# Mutations in a minibinder against Thermotoga maritima GMP synthase

The target was the glutamine amidotransferase type-1 domain of glutamine-hydrolyzing GMP synthase from Thermotoga maritima.

Target sequence: MVLVVDYGSQYSRLITRRIRENEVYSEVVFPDDKVDLSKVDAVILSGGPRSVYEEDAPKLPEWFQEYKGPVLAICYGMQLIVKELGGEVRRGRGEYGRTLVELSRDPIFEGIPEKVHVWMSHGDEVVRLPEGFHPIAVSETGVIAAATDGKRFWLLQFHPEVHHTEYGDRMISNFLFNVCKLEKN

Starting binder sequence: QRLITPKEALVLAFRLFKKISREDAAAYVQRNQRLAAEFDGGNPEEKREASRKLMALIEETGRKAAQ

Predicted complex (target, then binder):
């Protein structure tokens, strides 16, 4: 199954809906929930309203240390992964609403034009990627809109699950089938 | 002289990433991030030097993209 970890995004249930539209089984959990990893083929970290540097900010689940499969991390989830892997997140000017981004080649962007409008809703931004990561999308103002290590982690600063992101459904299906190599049920 | 910022440099270089290996793109980003720290924390002379190094890095990357 694909496990969605809910960090309080207003869009978390849309993530599950988009996965199920691809005929793939998905469940939603909270960060503190116990999980049977033997059934988990992929993990998706949702967005959320917090800053990763707040004292009480939600953290990665305890079981995440034992999870070794692919991860898609969205908005807050991206920033949490960057912080945990030794990168840096800071308050920026913010990007809100429809934002033009340029994409590079990557399995998650297969069949998608080089420039697309995506839905942004962030004040904090990644200013330094962890070692081994490279950007795969950049906004015209130089914000890292997506990044990957090419192995486990795919990080998106924008929301592919919402209708306003052009080709968001294709990005999600590319993650499921090109990155995770899942089969439809 | 007009100084290129680390963010402007990343936008320019990102267009080359389509033509280089993923390893070379990651290496570029690590070098760009070090130069960004020198730029942001530098006095005017240090900012100028970091900016020159950013431009040199873009040119080096362009040569790899052309191979």

All structures and binding effects here were computed, so they are plausible guesses rather than measurements.

## R22E/Q33K

In the binder's second helix, R22 lay against target H134 and G150, hydrogen-bonding to the G150 backbone, while Q33 met target R128 and the L129 backbone. The R22E/Q33K substitutions reduced predicted affinity, and the starting sequence remained the working design. The variant had no reliable pose. Glutamate cannot donate arginine's hydrogen bond, and lysine may have been repelled by R128.

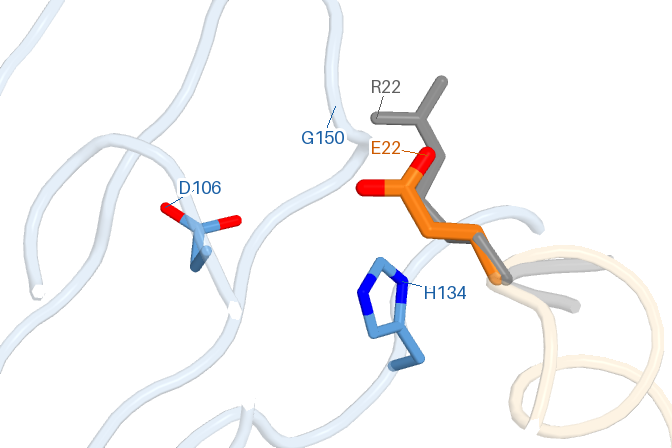
R22E overlaid on the earlier pose near target D106, H134 and G150, with the old side chain gray, the new one orange and target residues blue. Throughout, dashed lines are the polar contacts of just the one model drawn; some don't hold up in repeat predictions, and the text doesn't count them.

## L10K/F14I

In the first helix, L10 grazed target V138, G142 and I144, while F14 lay across target E102 to S104 and P135 to V138. When L10K/F14I was introduced, the modelled complex was weaker, and the pair was dropped. No dependable placement emerged. A charge beside nonpolar residues or the loss of the broad ring could each have been responsible.

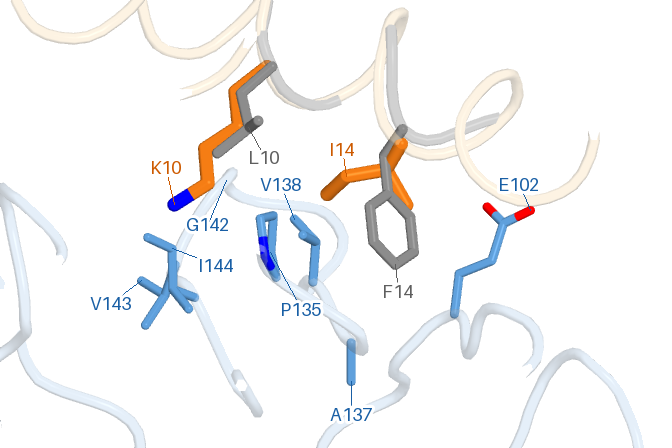
L10K/F14I overlaid on the earlier pose, with target E102, P135, V138 and I144.

## L10M

This variant changed only L10, with its light touch on target V138, G142 and I144. Applied to the working design, L10M strongly favored predicted binding and was carried forward. Methionine itself only brushed target P135. Elsewhere, binder R22 gained a salt bridge to target D106, binder A26 met target G132, and binder V29 traded target P135 for L129. The flexible side chain may have let the helices settle better, since its own contact hardly explained the gain.

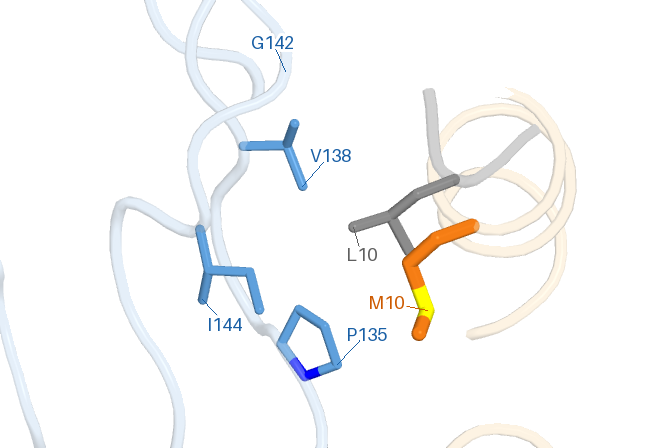
L10M with target P135, V138, G142 and I144.

## F14Y

Binder F14 spanned two target strands, around L103 and I136. With F14Y in place, computed binding was far weaker than for the working design, which stood. The variant could not be placed with confidence. Tyrosine adds only a hydroxyl, so the site probably lacked either room or a polar partner for it.

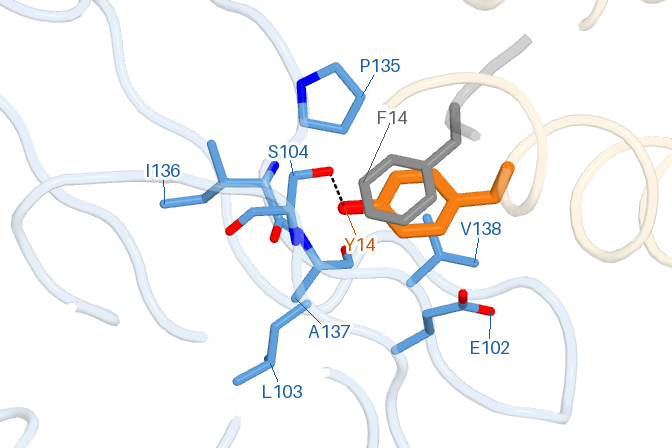
F14Y with target E102 to S104 and P135 to V138.

## F14N/Q30H

Here the same ring was replaced along with binder Q30, which rested on target E131 from the second helix. Predicted affinity fell sharply, and neither mutation was kept. The pose was uncertain. A small, polar asparagine would cover little of the ring's footprint, although histidine may also have contributed.

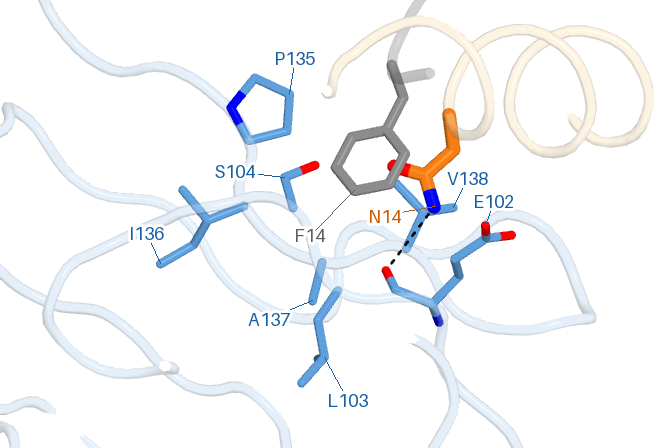
F14N with target E102 to S104 and P135 to V138.

## F17R

Binder F17, one turn beyond F14, packed against target P135. The F17R substitution greatly reduced predicted affinity and was discarded. No convincing complex formed in the model. Aromatic rings stack well on proline, and arginine presumably replaced that fit with a charge that was costly to bury.

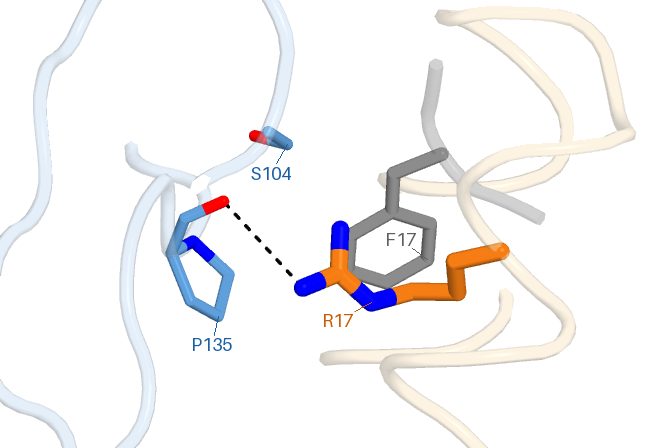
F17R with target S104 and P135.

## R22K

Binder R22 now formed a salt bridge with target D106, hydrogen-bonded to H134 and lay against H134 and G150. When R22K was introduced, the predicted complex was much weaker, so arginine stayed. The binder had no well-defined position. Charge alone was evidently insufficient, perhaps because lysine lacks the flat guanidinium group that could both pack and bond here.

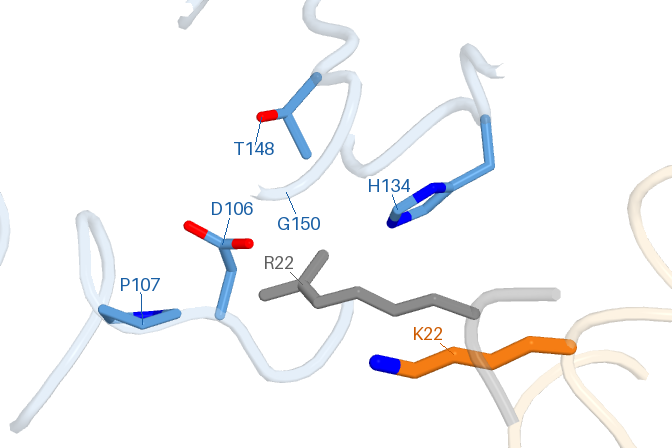
R22K with target D106, H134 and G150.

## R15M/A26K

Binder R15 paired with target E102 from the first helix, and A26 sat against the target loop at G132 from the second. Applied to the working design, R15M/A26K heavily disfavored modelled binding and was set aside. Without a trustworthy pose, two explanations remained: methionine could not keep the salt bridge, and lysine may have been too large for alanine's space.

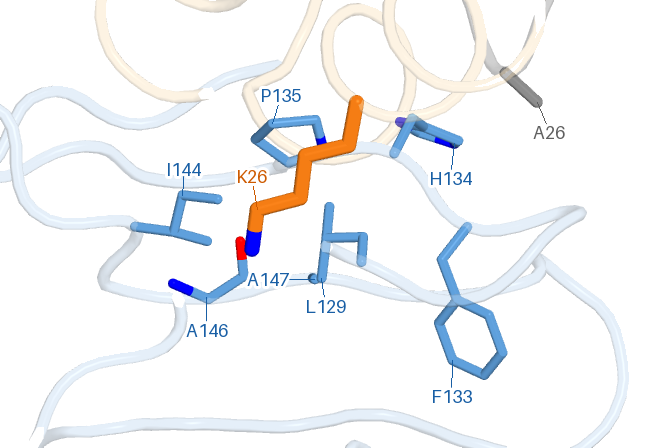
A26K overlaid on the earlier pose, with target L129, F133, H134 and P135.

## R15Y/K18R

Binder R15 and K18, a turn apart, formed salt bridges with target E102 and E114, respectively. With R15Y/K18R in place, predicted binding was much weaker than for the working design, and both were rejected. The model found no reliable arrangement. Tyrosine removed one charge and arginine reshaped the other, and either could have upset pairing with the glutamates.

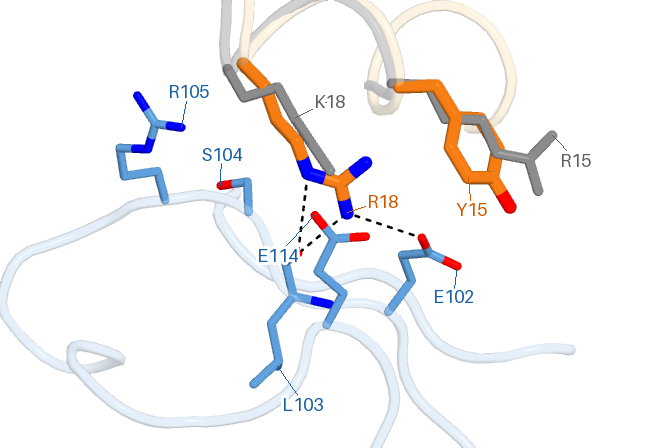
R15Y/K18R with target E102, S104 and E114.

## V29Q/A36F

In the second helix, V29 touched target L129 and H134, while A36 had no lasting target contact. Predicted affinity improved greatly, and this variant became the working design. Q29 lay against target P135, and F36 still made no consistent contact. Binder M10 gained target V138 and I144, and binder K7 reached T141, although binder R22 lost its bonds to D106 and H134. The binder seemed to have reseated, but neither mutation could be credited alone.

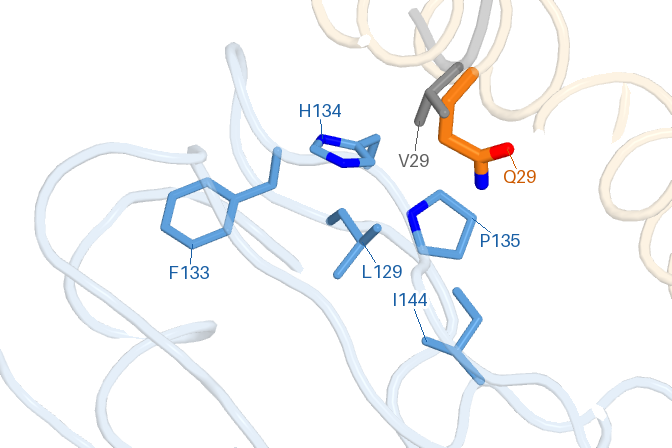
V29Q with target L129, H134, P135 and I144.

## M10D/Q30Y

Binder M10 now packed against target P135, V138 and I144, while binder Q30 touched E131 and hydrogen-bonded to the P130 backbone. The M10D/Q30Y substitutions cut predicted affinity severely and were not retained. No credible pose resulted. Aspartate would put a charge on a nonpolar patch, and tyrosine probably could not reproduce the amide's hydrogen bond.

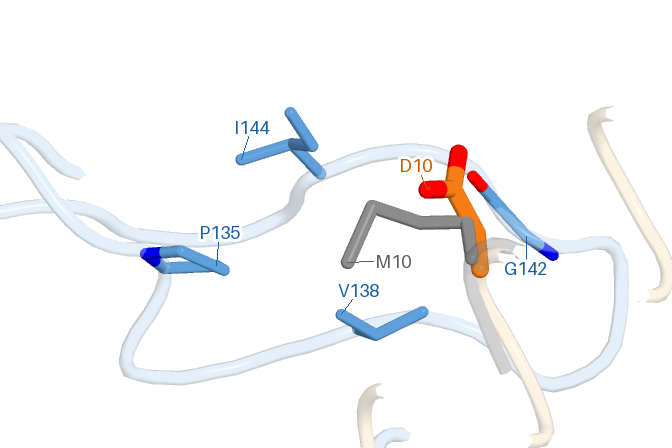
M10D overlaid on the earlier pose, with target P135, V138, G142 and I144.

## R22K/Q33V

Binder R22 lay on target H134 and hydrogen-bonded to the D149 backbone. Binder Q33 touched target R128 and L129 and bonded to the L129 backbone. When R22K/Q33V was introduced, the computed complex was far weaker, and the working design stood.

K22 kept H134 and V33 met V127 and R128, but both backbone bonds disappeared, as did the one from binder Q30 to P130. Binder Q29 shifted from target P135 to V127 and I144, and binder M10 lost I144. The second helix had probably slipped, though lysine at 22 had already fared badly on its own.

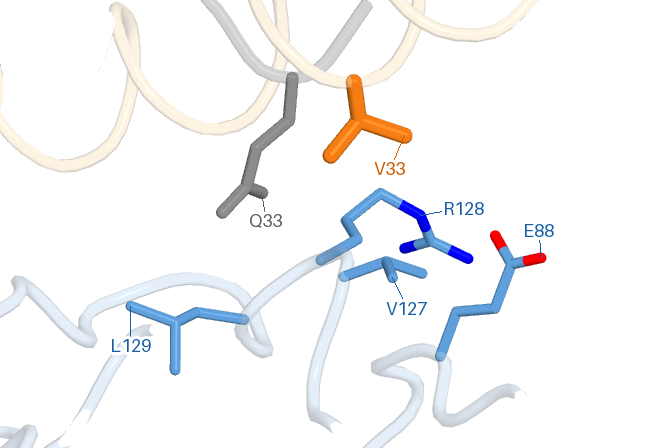
Q33V with target V127, R128 and L129.

## Q29L

Binder Q29 rested against target P135. Applied to the working design, Q29L strongly disfavored predicted binding, so glutamine stayed. Leucine only skimmed P135. Binder K18 gained a hydrogen bond to the target L103 backbone, but binder K7 lost T141, Q30 lost its P130 bond, and Q33 stopped packing on L129. Branched leucine may have seated the helix less well than slender, polar glutamine.

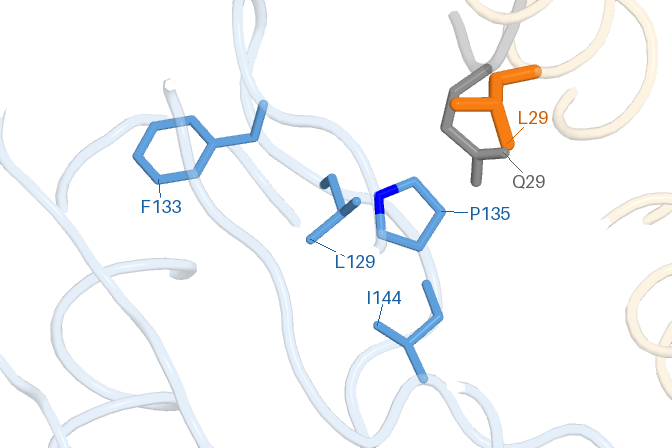
Q29L with target L129, F133, P135 and I144.

## R22M

This variant changed only binder R22, which contacted target H134 and the D149 backbone. With R22M in place, binding was expected to be far weaker than for the working design, and it was dropped. Its placement was uncertain. Methionine probably kept the cost of ordering a long side chain while offering no hydrogen bond in return.

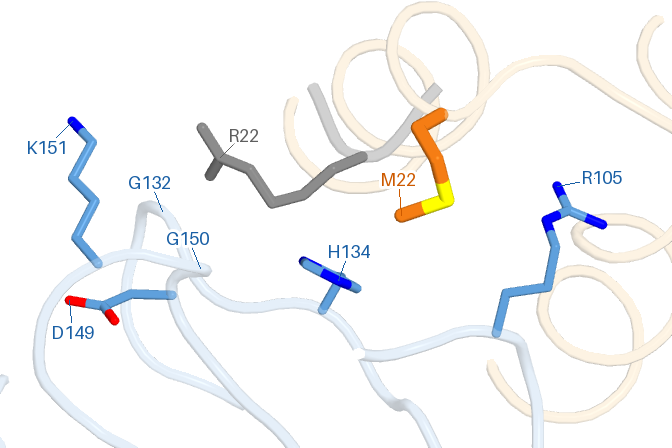
R22M with target H134, D149 and G150.

## K18R/R22L

Binder K18 now bridged target E102 and E114 and lay against S104, while binder R22 held H134 and the D149 backbone. Computed affinity dropped steeply, and neither mutation was carried forward. There was no dependable pose. Arginine may have fitted poorly between the glutamates, and leucine could not donate a hydrogen bond to D149.

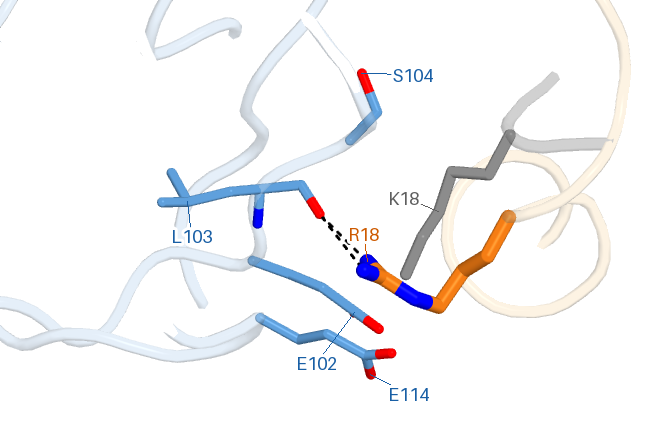
K18R with target E102, L103, S104 and E114.

## F14M/Q33P

Binder F14 still covered both target strands, and binder Q33 held the target's R128 and L129. The F14M/Q33P substitutions reduced predicted affinity by a wide margin and were discarded. The model gave no clear complex. Methionine lacks the ring's flat face, while a mid-helix proline would remove the side-chain bond to L129 and probably kink the helix.

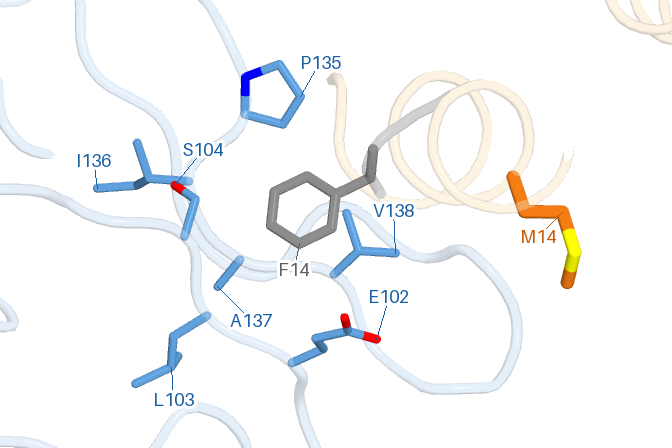
F14M overlaid on the earlier pose, with target E102 to S104 and P135 to V138.

## L12R/R22P

In the first helix, L12 made no persistent target contact, while binder R22 touched target H134 and bonded to the D149 backbone. When L12R/R22P was introduced, the predicted complex was tighter, and both mutations were kept.

R12 likewise made no steady contact. P22 retained H134 without the D149 bond, and binder K18 gained a hydrogen bond to the target L103 backbone. Position 22 lies at the start of the second helix, where proline is well tolerated, so rigidity may have offset the lost bond as the other replacements could not. Arginine may also have suited position 12, and the two effects were not separated.

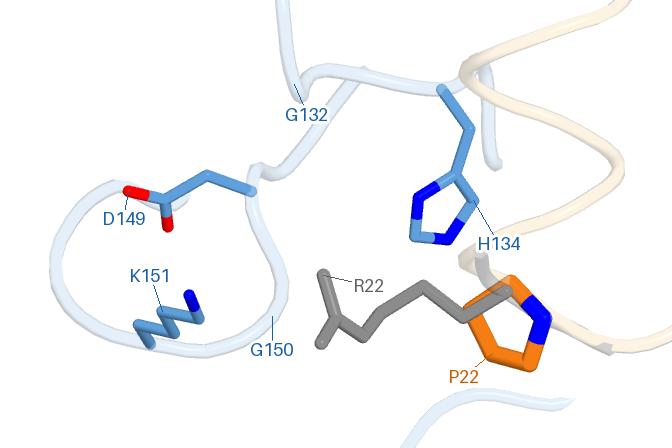
R22P with target G132, H134, D149 and G150.

## What the predictions favored

The best design carried L10M/L12R/R22P/V29Q/A36F and was predicted to bind far better than the start, with a confidently modelled interface.

Final binder sequence: QRLITPKEAMVRAFRLFKKISPEDAAAYQQRNQRLFAEFDGGNPEEKREASRKLMALIEETGRKAAQ

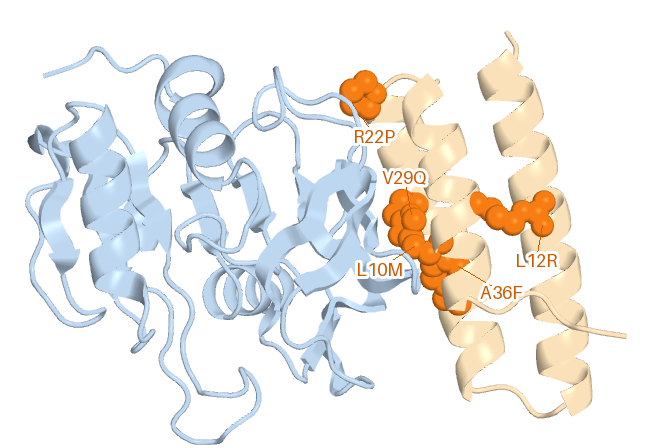
The final complex, with the target pale blue, the binder pale orange and the changed side chains as orange spheres.

The predictions favored a nonpolar center: binder F14 across the target's two strands, F17 on P135, and M10 on V138 and I144. Every variant replacing either phenylalanine lost ground, even F14Y, as did both paired variants that put a charge at 10.

Around that center, the favored design matched the target's charges, with binder K7 on E125, R15 on E102, K18 on E102 and E114, and D40 on R90. The pairs at 7 and 40 were never tested, and binder R15 also lay near the like charge of target K115.

Along the second helix, the models favored alanines at 25 and 26 against target H134 and G132, glutamine at 29 on P135, and glutamines at 30 and 33 bonding to the backbone of the target's L129 and P130. Position 22 worked with arginine or, alongside L12R, with proline against H134. The clearest changes to avoid, each predicted to be harmful on its own, were tyrosine at 14, arginine at 17, lysine or methionine at 22, and leucine at 29.